# Substitutions in a minibinder against a lactococcin 972 family bacteriocin

The target was a lactococcin 972 family bacteriocin from an unclassified Curtobacterium.

Target sequence: MLGQGSEAGGIVIPDSGAGTSGERRSSVLQRSDGGGGSFWQWGVGSSDVWSNYFREKRCHGATAVGKKSRQVTGVPGGRYAYAITPKKFSGNQAYYHNC

Starting binder: DNKYYGQTNIFLKGKSLFIEYIYDKKTKKLDASIIFSSSDGKDEKEIRYKKNMTKSELLDFLKKMSKKSSKEMQKFFDLAFDFFRDFIKFVESQ

Predicted structure:
Amino acid sequence: MLGQGSEAGGIVIPDSGAGTSGERRSSVLQRSDGGGGSFWQWGVGSSDVWSNYFREKRCHGATAVGKKSRQVTGVPGGRYAYAITPKKFSGNQAYYHNC
Amino acid sequence: DNKYYGQTNIFLKGKSLFIEYIYDKKTKKLDASIIFSSSDGKDEKEIRYKKNMTKSELLDFLKKMSKKSSKEMQKFFDLAFDFFRDFIKFVESQ
């Protein structure tokens, strides 16, 4: 992925359902790249892992990594990138990127 | 394997809303922590921490925050409301 400003982020998802408090407080820095606000959400359920990412004015995408890797890219600003894939027992991952 | 957990991060105009949640499909309750902060991180406030909420309780809270907030802040709560409404519907369809 070739960066034009801040270009990607993500997490290796903790295996316990109790998540760690420190990690939920990760960076809150707003990126000043002309793309507007962002919304990133990830999660793990009974059968799936997902990464959903939105940028107001900038092309973007999302990646979910479980049993398989699912990447959604090239999503125009103002729309959600939805990535979901069957989860593995541990080590699931979620990522976002800008274009 | 009845638990769904995740994080929602919203960044808009130098402010952020952070939501961490655990939803239990068996009991149909969720635990959530909601933190609002300024761009420099110095003014972080946990605006809700509650265990064993029903879906209606969470959605009502987000709607109330949206209604009493400035136009700028309303977007944060509306995005969170839409996410959790759709998320719970998705989980219940599983």

All structures and effects on binding described here were computed from predictions of the interface, and none was measured.

## 1. G6D+I10V+F11L

G6D+I10V+F11L was predicted to bind far more weakly than the starting binder, which remained the parent sequence. In the binder's first strand, G6 had lain lightly against target W42 and G43, I10 had packed on target F39, and F11 had met target V28 while pairing its backbone with target S38. The variant could not be placed reliably. A charged side chain replacing glycine may have disrupted strand pairing, but no substitution was isolated.

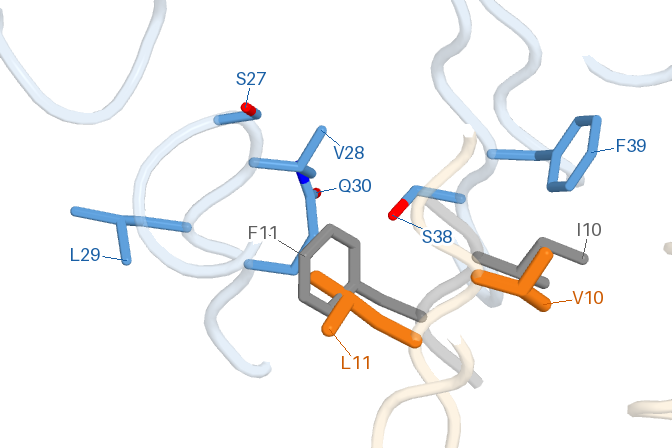
F11L and I10V near target V28, S38 and F39, with old side chains gray, new ones orange and target residues blue. Here and below, any dashes link polar atoms that lie close in one sampled model; the description keeps to bonds found in a majority of the models.

## 2. K3I+N9E+F18Y

Predicted binding improved with K3I+N9E+F18Y, which became the parent sequence. Binder E9 kept the backbone hydrogen bond to target W40 and added a salt bridge to target R31, which neutral asparagine could not form. Binder position 3 remained peripheral, and Y18 in the second strand only brushed target S26 and S27. The new charge pair may have helped, though the credit belongs to the whole set.

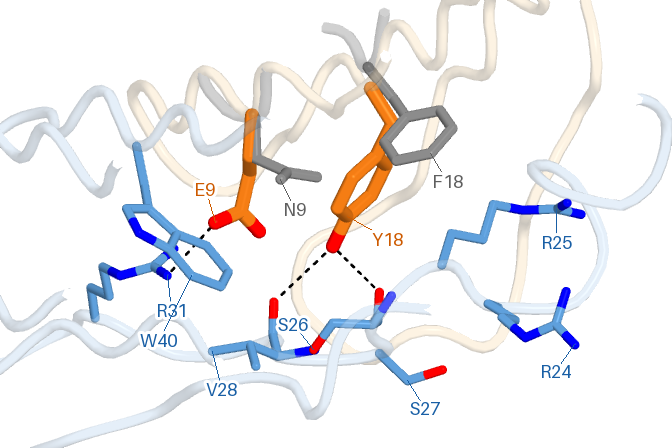
N9E and F18Y with target R25, S26, S27, R31 and W40.

## 3. G6K

G6K was predicted to destabilize the complex severely and was dropped. The light contact of binder G6 with target W42 and G43 gave way to a model with no dependable binding mode. This single substitution showed that position 6 mattered, probably because a long, charged side chain fitted poorly where the two strands ran close together.

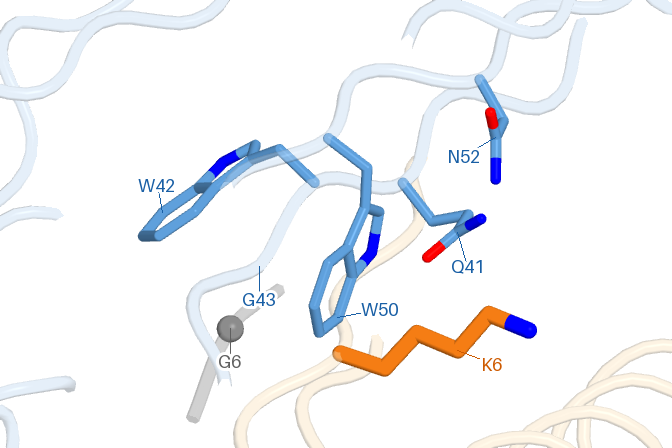
G6K laid onto the parent's pose, beside target Q41, W42, G43 and W50.

## 4. G6N+F11D

With G6N+F11D, predicted binding was weaker, and the parent sequence stayed. Binder N6 reached target Q41 and hydrogen-bonded to target W50, while D11 kept the backbone bond to target S38 but lost the phenylalanine's packing against target R31. The binder shifted, and its Y5 lost contact with target I13, P14 and S16. Making room for asparagine, losing the ring, or both may have outweighed the new contacts.

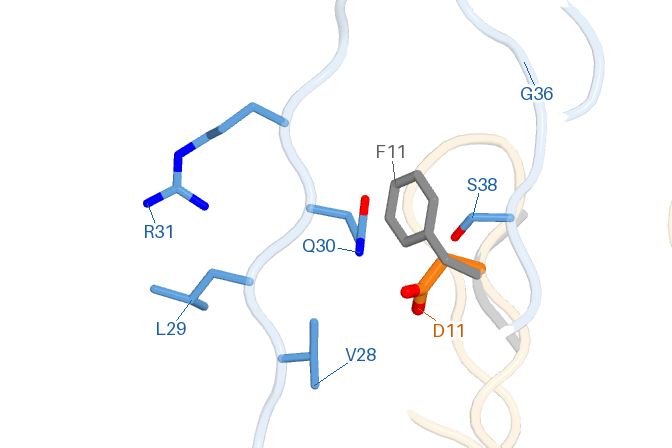
F11D beside target V28, R31 and S38.

## 5. I35Q+F90K

I35Q+F90K was predicted to bind more tightly and was carried forward. Neither original residue had steadily touched the target. Q35, in the binder's third strand, now grazed target G22 through R25, while K90 in the second helix made no lasting contact. An amide may suit that charged stretch better than isoleucine, but such faint contacts did not fully explain the gain.

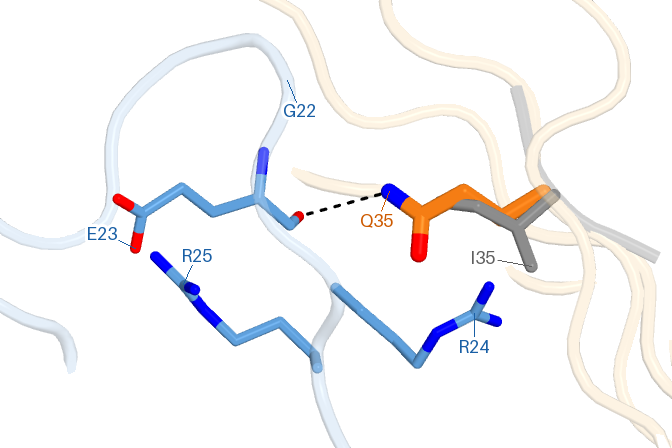
I35Q alongside target G22, E23, R24 and R25.

## 6. E9N+I10V+F83Y

E9N+I10V+F83Y left predicted binding essentially unchanged and was not adopted. Binder N9 gave up the salt bridge to target R31 but packed against target L29 and W40, with an added hydrogen bond to the latter's backbone. V10 still met target F39, and Y83 kept its ring on target Q41 while hydrogen-bonding to target W50. Gains and losses may have balanced.

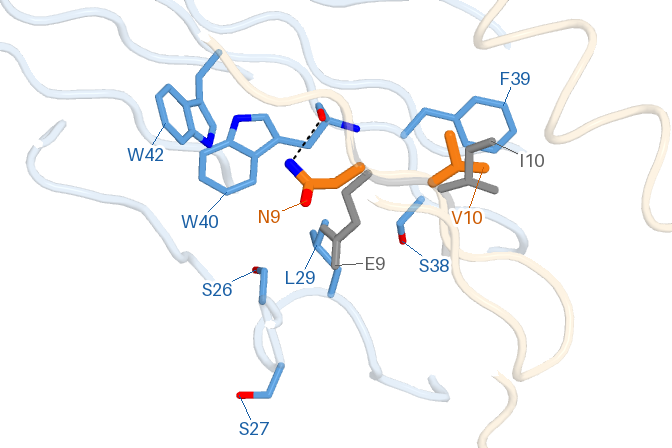
E9N and I10V near target L29, F39 and W40.

## 7. A80S+F87D

A80S+F87D was predicted to diminish binding sharply and was discarded. On the binder's second helix, A80 had rested against target F39 and F87 against target W50. Both polar replacements made only glancing contact, and the binder shifted, losing its salt bridges to target R31 and E56. Serine and aspartate were probably poor partners for these aromatic rings, although their effects were not separated.

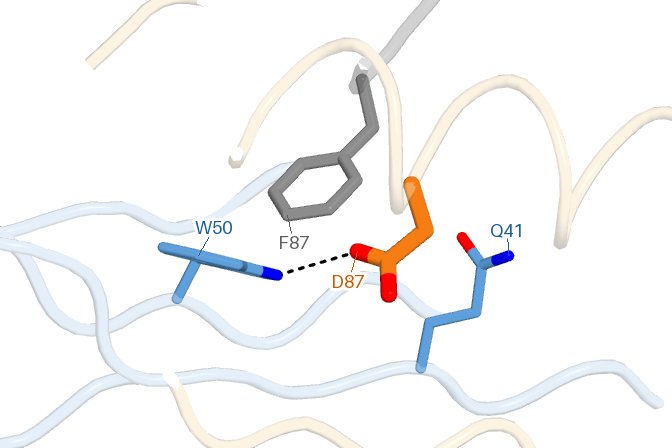
F87D next to target Q41 and W50.

## 8. F87Q

Predicted binding was much weaker with F87Q, so phenylalanine stayed. Binder Q87 still lay against target W50, while the salt bridge from binder E9 to target R31 disappeared. Simply reaching the tryptophan seemed insufficient: a flexible amide lacks the broad, nonpolar face that a phenyl ring offers an indole.

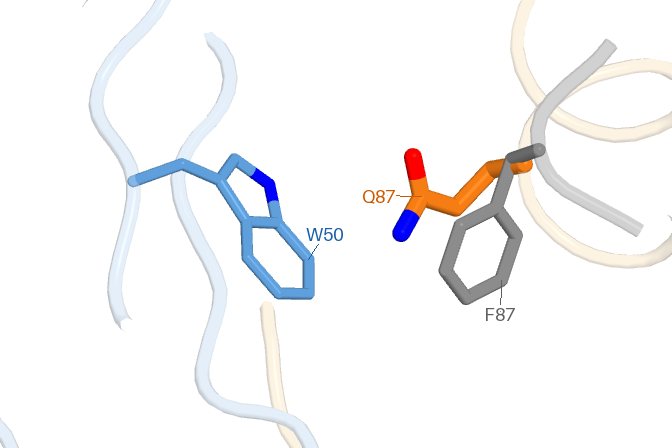
F87Q beside target W50.

## 9. F83Y+F87Q

F83Y+F87Q was predicted to bind far more weakly and was set aside. Binder Y83 preserved the packing on target Q41, but Q87 scarcely reached target W50, and binder K75 lost its salt bridge to target E56. F87Q was the likelier cause, since it had been damaging alone and F83Y had been tolerated in variant 6.

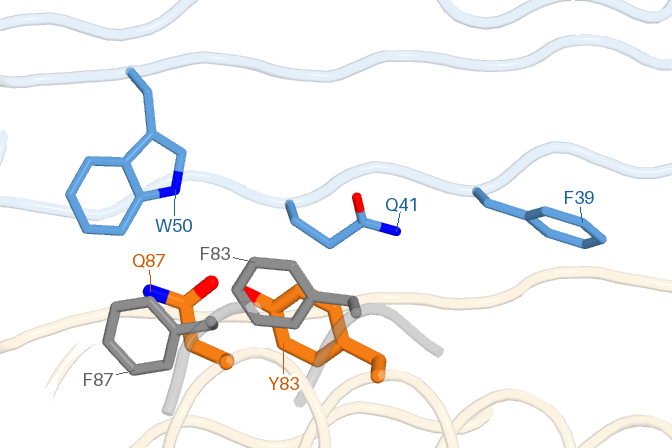
F83Y and F87Q with target F39, Q41 and W50.

## 10. S16T

S16T made no appreciable difference to predicted binding, and serine was retained. Neither residue at this position in the binder's second strand touched the target consistently, so the extra methyl group presumably had little to act on.

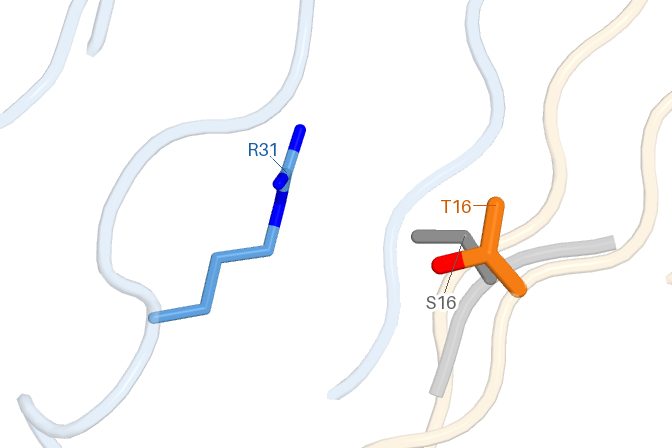
S16T shown with target R31.

## 11. Q7Y

Q7Y greatly reduced predicted binding and was rejected. Like glutamine, binder Y7 packed on target W42 and paired with its backbone, and it also reached target R25 and W40. Elsewhere, binder E9, L79 and A80 lost their respective contacts with target R31, F54 and F39. The bulky ring may have altered how the binder sat, but the contacts alone did not account for so large a drop.

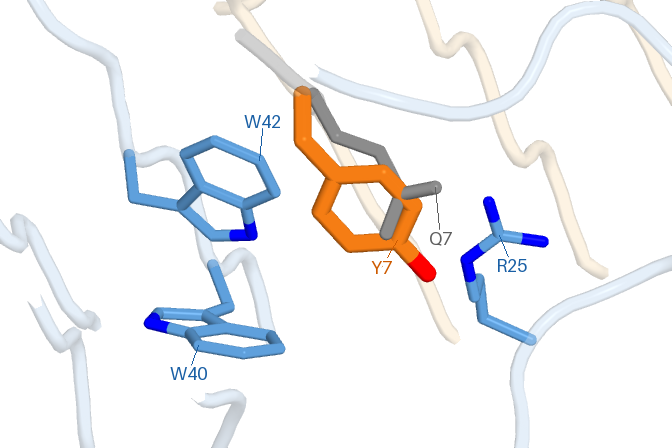
Q7Y among target R25, W40 and W42.

## 12. I10G

Predicted binding was about the same with I10G, which was not kept. Removing the side chain reduced the packing on target F39 to a light touch, while binder E9 and L12 picked up packing against target W40 and G36, respectively. The isoleucine appeared dispensable, perhaps because other binder residues also covered target F39.

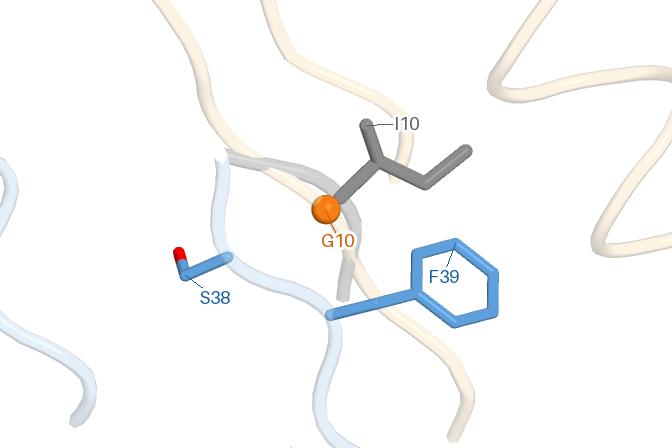
I10G beside target S38 and F39.

## 13. G6E+D31A+E44L

G6E+D31A+E44L was predicted to destabilize the complex greatly, leaving the parent sequence in place. No convincing arrangement of the two chains emerged. Binder D31 and E44 had lacked steady target contacts in the parent, whereas G6 had sat by target W42 and G43. Suspicion therefore fell on G6E, as every variant with a charge there had lost a reliable pose.

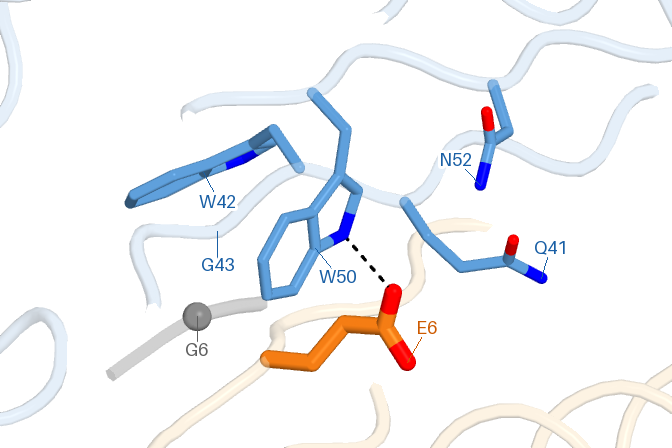
G6E near target Q41, W42, G43 and W50.

## 14. F83I

F83I was predicted to bind much more weakly and was not pursued. The phenylalanine in the binder's second helix had covered target Q41, whereas isoleucine leaned on target F39, which binder A80 no longer met. Given the earlier tolerance of tyrosine, this position seemed to need the reach and flat face of an aromatic ring, beyond hydrophobicity alone.

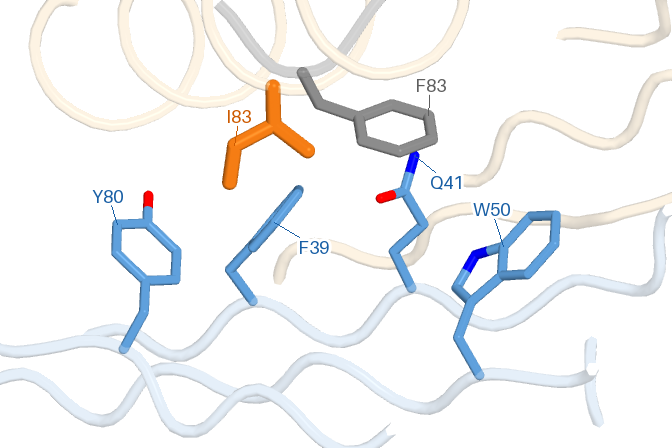
F83I with target F39, Q41, W50 and Y80.

## 15. K45V

With K45V, predicted binding held roughly level, and the parent sequence was unchanged. Neither residue in the binder's fourth strand engaged the target. The contacts of binder E9, L79 and A80 that vanished in variant 11 vanished here too, suggesting that their loss was not in itself costly.

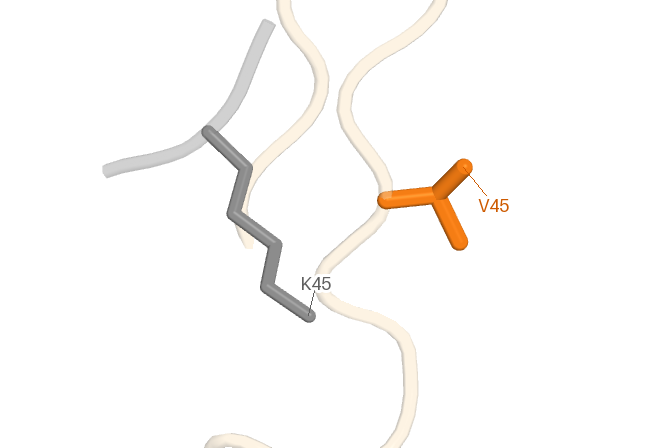
K45V with the old binder laid onto the new pose and no target residue near enough to draw.

## 16. Y4R

Y4R was predicted to diminish binding substantially, so tyrosine remained. Early in the binder's first strand, Y4 had packed against target G45 and hydrogen-bonded to target S46. Arginine touched both but lacked the hydrogen bond. A rigid ring with a hydroxyl group probably fitted this small loop better than a flexible, charged chain.

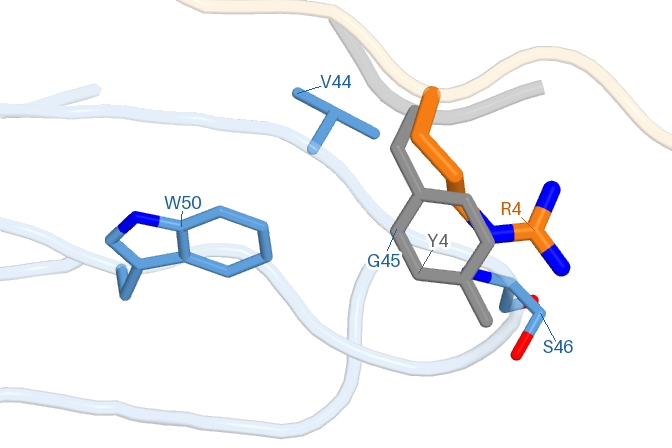
Y4R beside target V44, G45, S46 and W50.

## 17. L79M

L79M was predicted to boost binding and entered the parent sequence. Leucine in the binder's second helix had contacted target F39 and F54, and methionine kept both while extending to target Y80. Its longer, unbranched chain and polarizable sulfur likely suited this aromatic cluster.

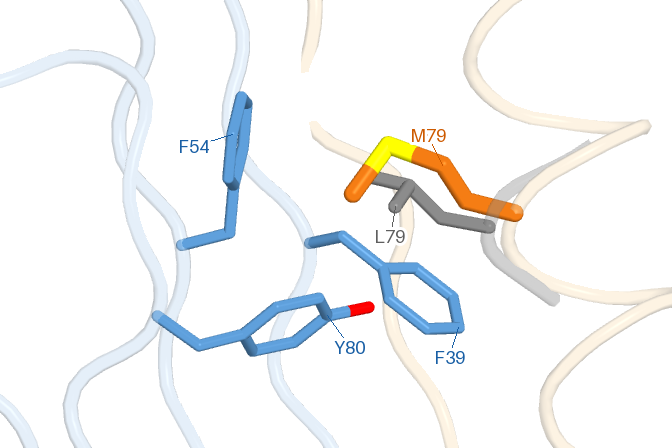
L79M among target F39, F54 and Y80.

## 18. Q35A+F87S

Predicted binding was far weaker with Q35A+F87S, and neither substitution was kept. In the current parent, binder Q35 packed against and hydrogen-bonded to target R24, while F87 covered target W50. The smaller replacements lost all of these contacts. Earlier results suggested that removing F87 could have been enough, so the cost of Q35A remained uncertain.

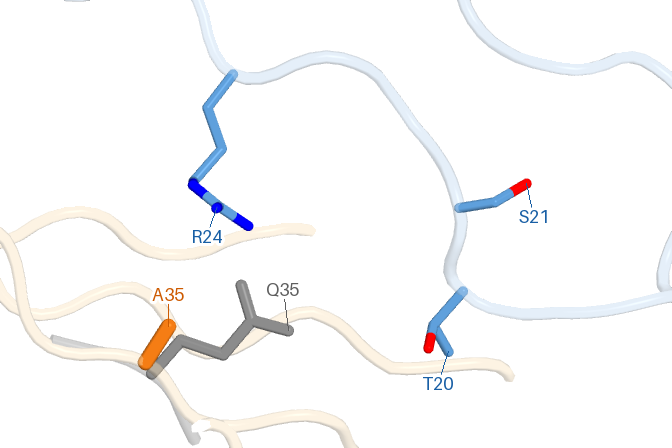
Q35A near target T20, S21 and R24.

## 19. G14Q+F76Y+A80G

G14Q+F76Y+A80G strongly reduced predicted binding and was not carried forward. Binder Y76 gained a hydrogen bond to target E56 but lost the phenylalanine's packing on target S38 and F54. Binder G80 hardly touched target F39, and M79 lost that contact too, while Q14 in a loop had no steady partner. Poorer nonpolar packing along the helix was a plausible cause, though no single substitution could be blamed.

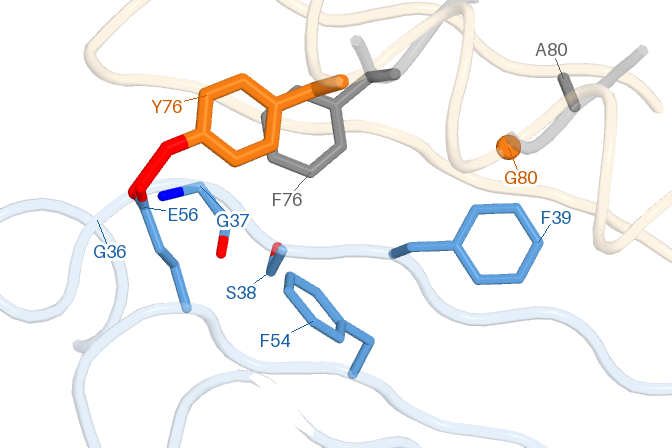
F76Y and A80G with target G37, S38, F39, F54 and E56.

## What the target wants from a binder

The best design combined K3I+N9E+F18Y, I35Q+F90K and L79M. It was predicted to bind far more tightly than the starting binder, with a confidently modelled interface.

Final sequence: DNIYYGQTEIFLKGKSLYIEYIYDKKTKKLDASIQFSSSDGKDEKEIRYKKNMTKSELLDFLKKMSKKSSKEMQKFFDMAFDFFRDFIKKVESQ

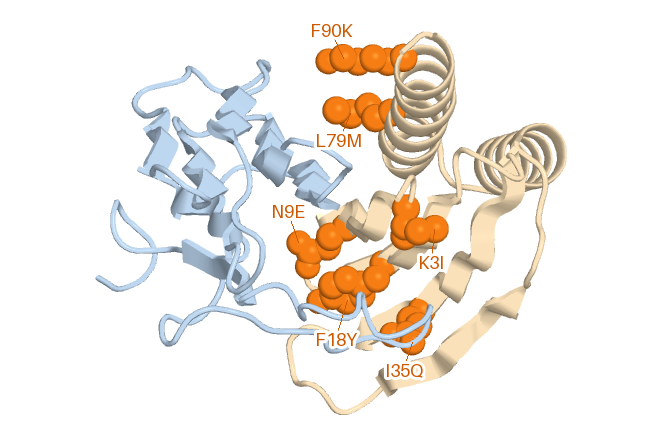
The whole final complex, with the target pale blue, the binder pale orange and side chains that differ from the start as orange spheres.

The predictions favored a first strand that paired binder Y5, Q7, E9 and F11 with the backbone of target V44, W42, W40 and S38. Along that strand, they preferred glycine at 6, tyrosine over arginine at 4, and glutamine over tyrosine at 7. Position 10 was permissive, and the salt bridge from binder E9 to target R31 appeared optional.

On the binder's second helix, they favored nonpolar side chains: F87 against target W50, an aromatic ring at 83 against target Q41, and methionine at 79 among target F39, F54 and Y80. Binder F76 and A80 completed this face, although they were only changed in combinations. Polar contacts from binder Q35 to target R24 and binder K75 to target E56 were also present, with their individual worth untested.

The changes to avoid, by these predictions, were a side chain at binder position 6, especially a charged one, a polar residue at 87, and loss of the ring at 4 or 83.